Researcher: The target is general stress protein 26 from Gillisia: MEETAYLENAWVELEKGISEHGHPFRFCTLATLINRNEIKQRTLVLRRITEDRTLIFYTDFRSDKVTQVFNNAGGSLLFYHQDKSLQLSLQGKVSIHTKDALYKENLERIDKKAASDYNTVLPPGTTLKKPIYIERDSRINFCILEFRITSIDYLQLHKDSDHTRLIFNRTINTWQGDFVVP

The starting design is a 93-residue minibinder: HSRYEFDETVKLDNGSRVEAEFNENDLLEVEFFDKDGEVDYERTVDPRKSDDVLIDVLTGGYHIELKKKNGSPPKIRLKIYDIDGKLVFDSDN

A model of the two together, with the target as the first chain:
């Protein structure tokens, strides 16, 4: 019962990352596997939370993170709210959408300036010769990165009391939360 | 009395599995299970509210495509490609 209140706060704070200007949960770190032994991380912008409580991010289909997700769906997201000393560490599964209904719905919401980040002729990370110029065409390489959460590690630090930590694990129909030693 | 009929279970070479079937409300349920039985991807779509491409997703080493085909009611085609782009399943074959 008390566990449910913390889970609801996690959803509320994530939703604020989308709706409130300046909220720290707008940005997070995604960790993905290159292979069995290497992990890469990058900052992503939280764009939406679906009705099914999946997290939506925009990326370039040609980026290294898309290839890594295609090879291994496992991923981890880290959100940190400095002013609240609240950390959400998520385990989950990542999928990439390019042409389906989810893709089209989100493409319609992207404005023209944001779309230009995805229409370069060469992929992100390509070495450029100087002088630098970037060719563009009408094709947009935008895709949707969807994160399906399997667990939430909720940690809140308190200045004058014991810290609060819970682990939430996804079950068939809901979430099971347990208080743990911080 | 089915307006949409589709029920496929596809076992893949790496031990993973795709399940795609209509539920009692005529919504298409799609799930991808990894080799350990954990769900990597799941989605329920309403083919009445979507364009021809219902699902086009890359996850767990596979590219999964579900499309509506011409017909009354529309028919569903499932295609699965491996990481090298090789077609490994086609519900029309």
């Amino acid at each position: 019962m008390e566990e449910t209140a913390y889970l609801e706060n996690a959803w509320v704070e994530l939703e604020k990352g989308i709706s409130e200007h300046g909220h720290p949960f707008r940005f997070c770190t995604l960790a993905t596997l290159i292979n069995r032994n290497e992990i890469k991380q990058r900052t992503l912008v939280l764009r939406r939370i679906t009705e099914d409580r999946t997290l939506i991010f925009y990326t370039d289909f040609r980026s290294d993170k898309v290839t890594q997700v295609f090879n291994n769906a496992g991923g981890s997201l880290l959100f940190y709210h400095q002013d609240k000393s609240l950390q959400l560490s998520l385990q989950g599964k990542v999928s990439i959408h390019t042409k389906d209904a989810l893709y089209k719905e989100n493409l319609e919401r992207i404005d023209k300036k944001a779309a230009s980040d995805y229409n370069t002729v060469l992929p992100p990370g390509t070495t450029l010769k100087k002088p630098i110029y970037i060719e563009r065409d009408s094709r947009i390489n935008f895709c949707i990165l969807e994160f399906r959460i399997t667990s939430i590690d909720y940690l809140q630090l308190h200045k004058d009391s014991d810290h609060t930590r819970l682990i939430f694990n996804r079950t068939i129909n809901t979430w099971q939360g347990d208080f743990v030693v911080p | 009395h089915s307006r949409y009929e589709f029920d496929e279970t596809v076992k893949l070479d790496n031990g993973s599995r795709v399940e795609a079937e209509f539920n009692e409300n005529d919504l298409l349920e799609v799930e991808f299970f990894d080799k350990d039985g954990e769900v990597d991807y799941e989605r329920t779509v309403d083919p009445r509210k979507s364009d021809d491409v219902l699902i086009d997703v890359l996850t767990g080493g596979y590219h999964i495509e579900l499309k509506k085909k011409n017909g009354s009611p529309p028919k569903i085609r499932l295609k699965i490609y491996d990481i090298d782009g090789k077609l490994v399943f086609d519900s029309d074959n």

Where do they meet?

Modeller: The binder's fourth and fifth strands lie against the target's strand from Lys93 to His97 and the loop after it. The target's Phe61 and Phe70 offer nonpolar surface, while its Glu146 and Arg148 offer charges. All structures and binding effects here are inferred by computation, not observed.

Researcher: What does V57Y do?

Modeller: It scores below the parent. On the binder's fifth strand, Tyr57 meets the target's Ser95 and His97 as valine does, but neighbouring Leu58 loses the target's Phe61. The larger ring may disturb the fit.

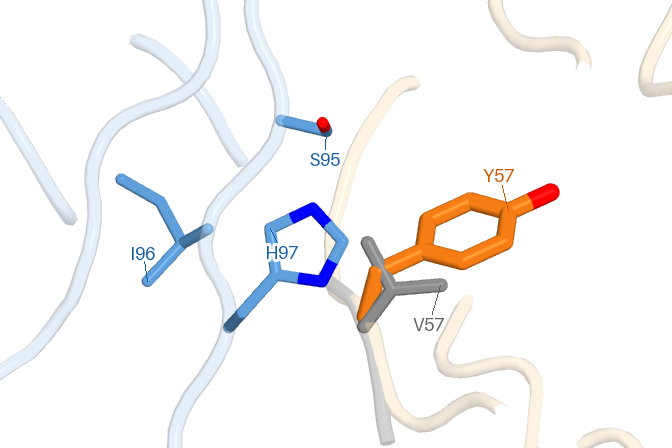
V57Y beside target Ser95, Ile96 and His97, with the old side chain gray, the new one orange and target residues blue. Only one of the repeated predictions is pictured each time, with dashes for its possible hydrogen bonds; the text goes by what most predictions agree on, which may be fewer bonds.

Researcher: And H63Y?

Modeller: Predicted affinity falls. On the sixth strand, histidine grazes the target's Phe70, whereas tyrosine grazes its Lys99. Binder Leu58 gains the target's Ile96 but again loses Phe61, which may be the cost.

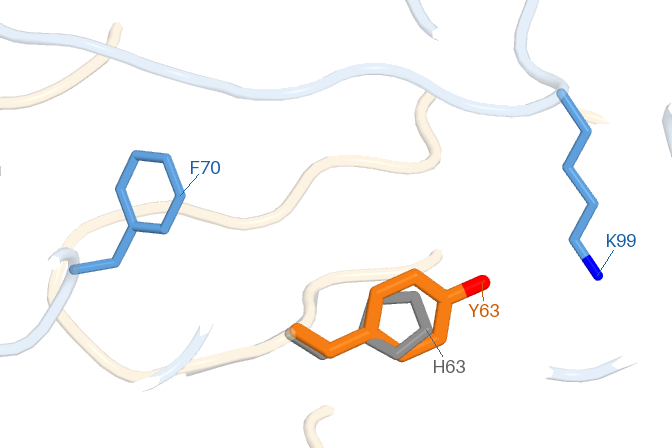
H63Y with target Phe70 and Lys99.

Researcher: What about E42S?

Modeller: Computed binding holds level. Serine gives up this fourth-strand glutamate's packing and salt bridge with the target's Arg148. That pairing seems dispensable, though a new bridge from binder Glu38 to target Lys93 may compensate.

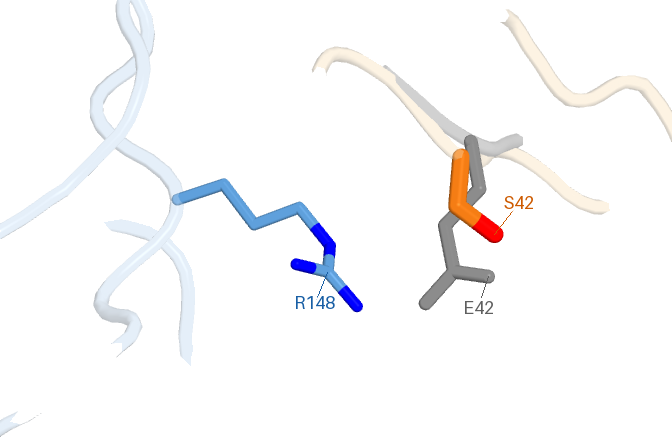
E42S with target Arg148.

Researcher: How does D40R+E42I+D56A fare?

Modeller: It scores far below the parent, with no reliable bound arrangement. Arg40 would put a positive charge by the target's Lys93, Ile42 cannot pair with its Arg148, and Ala56 shortens a side chain lying against its Lys99 and Asp100. Their separate effects are unknown.

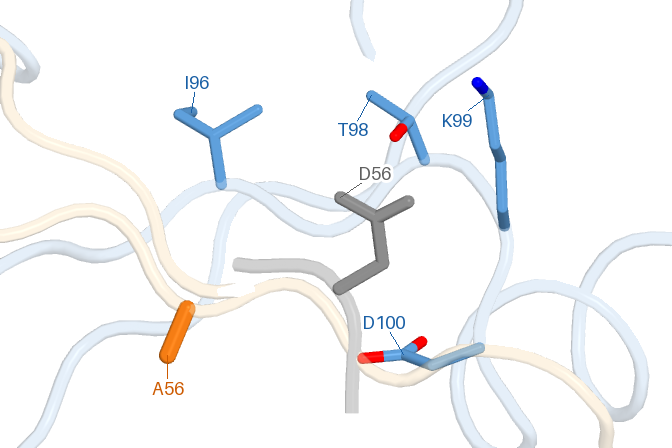
D56A laid onto the parent's pose, with target Thr98, Lys99 and Asp100.

Researcher: And D40T+R43M+V57K?

Modeller: Predicted affinity falls sharply, and the binder's placement becomes uncertain. The changes remove salt bridges to the target's Lys93 and Glu146 and put a long, charged lysine where valine meets its Ser95 and His97. No single change can be blamed.

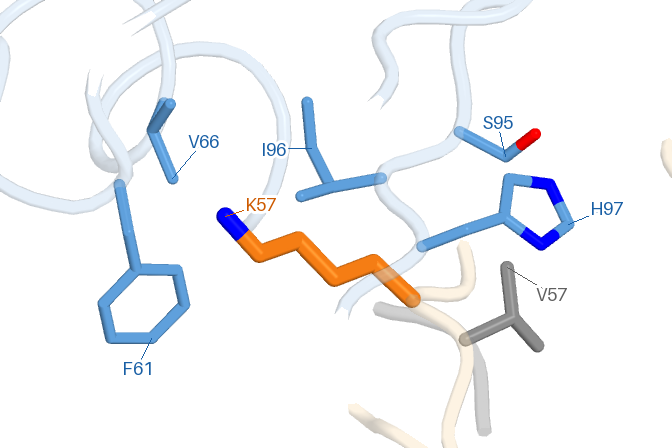
V57K laid onto the parent's pose, with target Ser95, Ile96 and His97.

Researcher: What happens with I83K?

Modeller: It scores about the same. The loop isoleucine rests on the target's Phe70 and Asn71, and lysine keeps only Phe70. Its hydrocarbon stem can probably stand in for isoleucine.

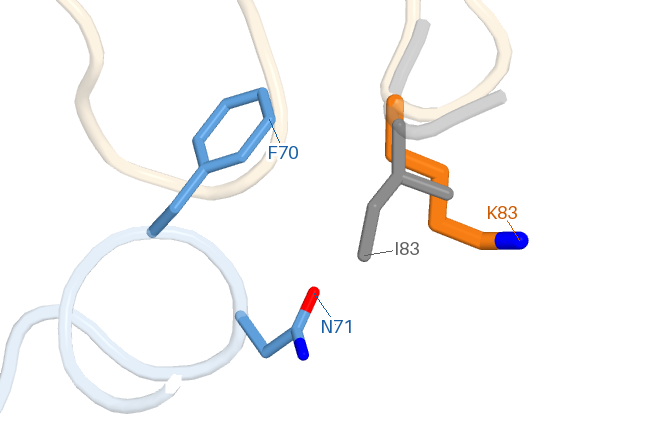
I83K with target Phe70 and Asn71.

Researcher: What about V39D+L58K+G61Y?

Modeller: Computed binding goes down steeply, leaving no dependable pose. Asp39 replaces a nonpolar contact with the target's Arg148, and Lys58 brings charge to its Phe61 and Phe70. Tyr61 adds bulk where the binder's glycine makes a backbone hydrogen bond with Phe70. Any of these could contribute.

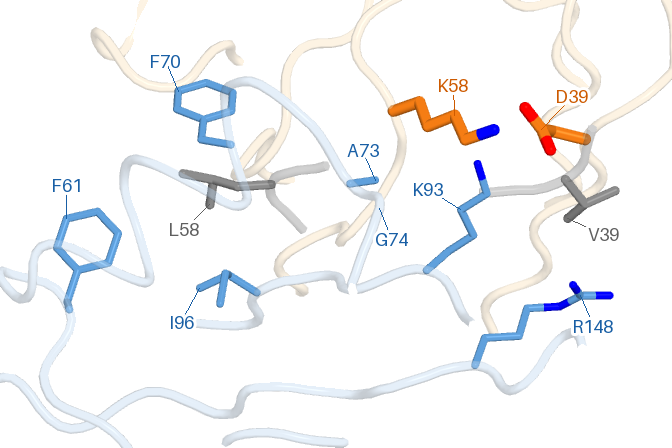
L58K and V39D laid onto the parent's pose, with target Phe61, Phe70 and Arg148.

Researcher: And I55M?

Modeller: Predicted affinity is essentially unchanged. Either side chain only brushes the target's Asp100, so this fifth-strand position probably contributes little.

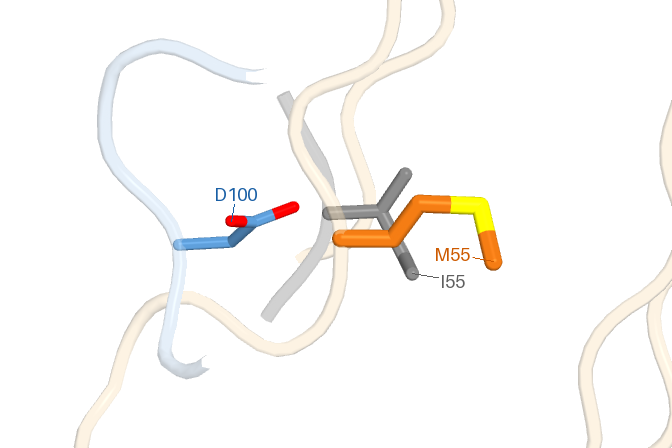
I55M with target Asp100.

Researcher: How about D40N+R43S+Y62H?

Modeller: This candidate scores above the parent and replaces it. Asn40 still lies against the target's Ala73 and Lys93, without aspartate's salt bridge. Ser43 gives up the bridge to its Glu146, and His62, like tyrosine, only skims its Phe70. These contacts don't explain the gain, but neither bridge appears essential.

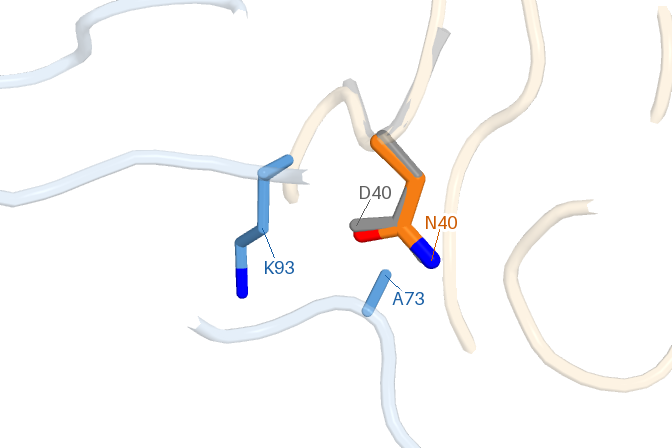
D40N with target Ala73 and Lys93.

Researcher: What does D56I do?

Modeller: Predicted affinity falls drastically, and no convincing complex forms. In the parent, Asp56 forms a salt bridge with the target's Lys99 and a hydrogen bond involving backbone with its Asp100. A branched, nonpolar side chain probably suits this polar loop poorly.

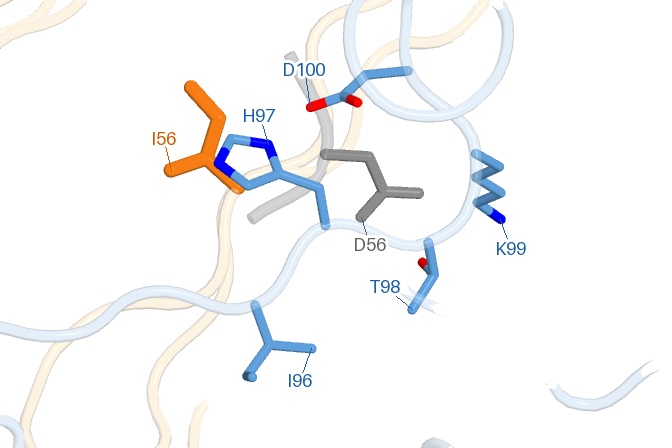
D56I laid onto the parent's pose, with target Thr98, Lys99 and Asp100.

Researcher: And V39I+N40S+Y41S?

Modeller: Computed binding stays much the same. Ile39 keeps the target's Arg148, Ser40 keeps its Lys93 but loses Ala73, and Ser41 trades tyrosine's packing against His97 for a faint touch on Ser95. A new backbone hydrogen bond between binder Asp56 and target Thr98 may offset the losses.

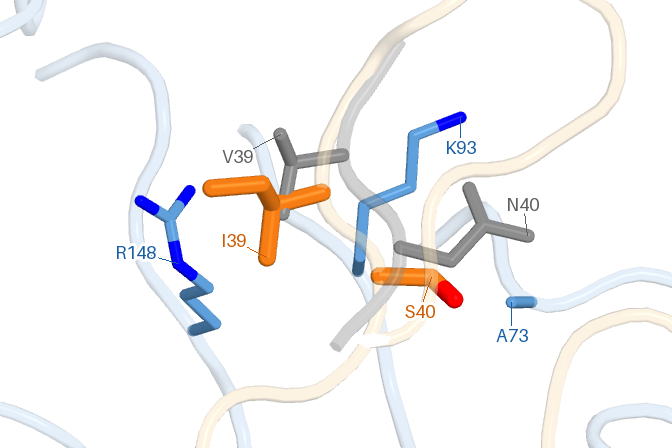
N40S and V39I with target Ala73, Lys93 and Arg148.

Researcher: What about L54K?

Modeller: It scores far below the parent. Both side chains hardly reach the target's Asp100 and Ala101, though binder Val53 loses its packing on Asp100. Direct contacts explain little, so leucine may instead support the binder's fifth strand.

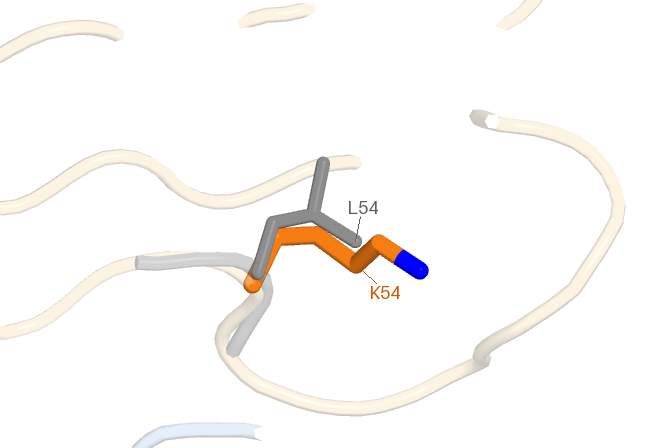
L54K, with no target residue close enough to be drawn.

Researcher: How does N40L fare?

Modeller: Predicted affinity rises, and this candidate becomes the parent. Leucine covers the target's Ala73 and Lys93 as asparagine does, probably better matching the methyl group and the lysine's hydrocarbon stem. Binder Glu38 and Tyr41 gain packing on the target's Lys93 and Ser95 respectively, and binder Gly60 adds a backbone hydrogen bond with its Phe70.

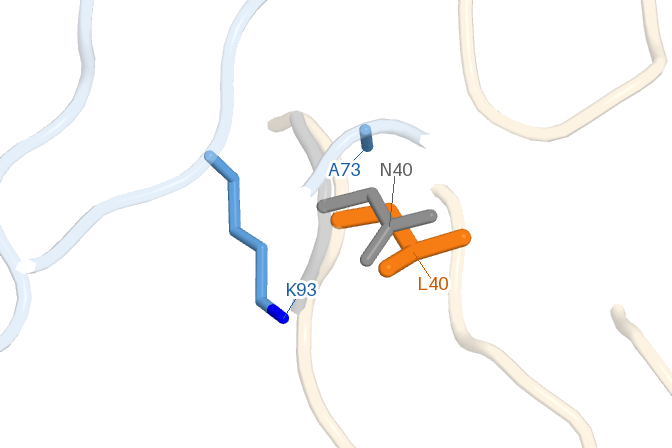
N40L with target Ala73 and Lys93.

Researcher: And V53I+D56V+H62L?

Modeller: Computed binding goes far down, with no trustworthy placement. Ile53 enlarges a residue lying against the target's Lys99 and Asp100, Val56 cannot make a side-chain hydrogen bond to its Thr98, and Leu62 alters a marginal contact with its Phe70. Given D56I, losing the aspartate is a plausible cause, though it isn't isolated here.

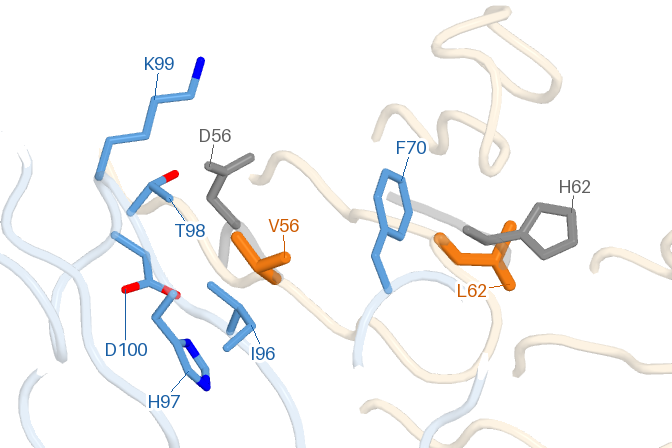
D56V and H62L laid onto the parent's pose, with target Phe70, Thr98, Lys99 and Asp100.

Researcher: What happens with V39W?

Modeller: It scores far below the parent. The loop valine packs against the target's Arg148, but tryptophan merely grazes its Lys93 and Arg170. Binder Glu42 gains a bridge to Arg170, while binder His63 and Glu65 lose the target's Phe70 and Lys99. The bulky ring probably shifts the interface.

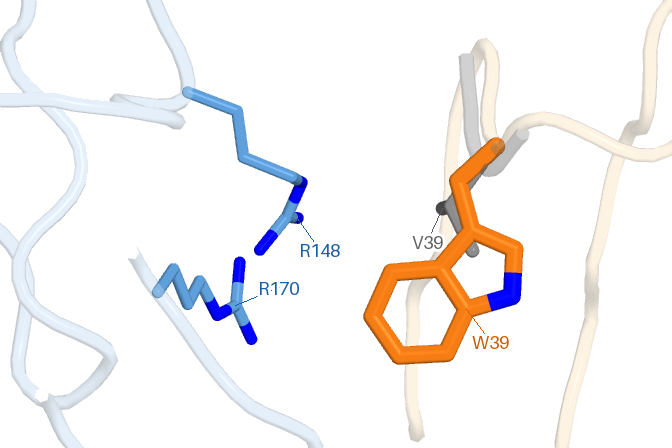
V39W with target Arg148 and Arg170.

Researcher: What about E42I?

Modeller: Predicted affinity stays level. Isoleucine still packs against the target's Arg148 without the salt bridge, while binder Glu38 and His63 lose the target's Lys93 and Phe70. As with serine, charge here seems optional.

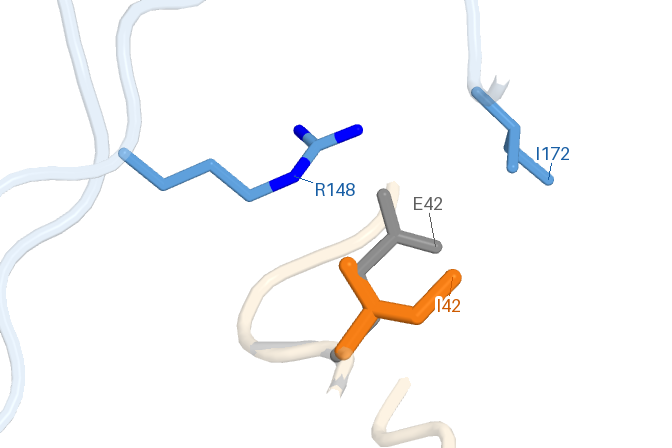
E42I with target Arg148 and Ile172.

Researcher: Which design comes out best overall?

Modeller: The one carrying D40L+R43S+Y62H, which scores far above the start and has a confidently predicted interface: HSRYEFDETVKLDNGSRVEAEFNENDLLEVEFFDKDGEVLYESTVDPRKSDDVLIDVLTGGHHIELKKKNGSPPKIRLKIYDIDGKLVFDSDN

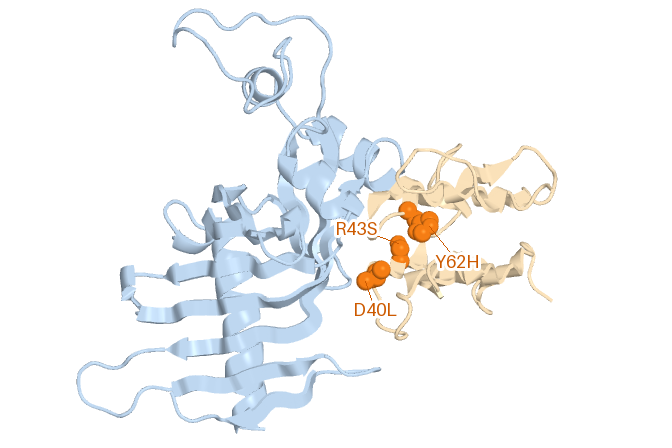
The final complex, with the target pale blue, the binder pale orange and side chains that differ from the start as orange spheres.

Researcher: So what does this target want from a binder?

Modeller: The predictions favor a close fit along the binder's fifth strand. That means Asp56 against the target's loop from Thr98 to Asp100, and a compact Val57 by its Ser95 and His97. The best design also keeps Leu58 on the target's Phe61 and Phe70, and backbone hydrogen bonds from Gly60 and Gly61 to Phe70, though none of these residues is changed alone.

Beside that strand, the predictions favor leucine at binder position 40, over the target's Ala73 and Lys93, and a modest nonpolar residue at 39, against its Arg148. Binder positions 42, 55 and 83 tolerate the substitutions tried, and the salt bridges from 40, 42 and 43 appear optional. They argue against large aromatics at 39 and 57, tyrosine at 63, a nonpolar residue at 56, and lysine in place of Leu54, even though that leucine scarcely meets the target.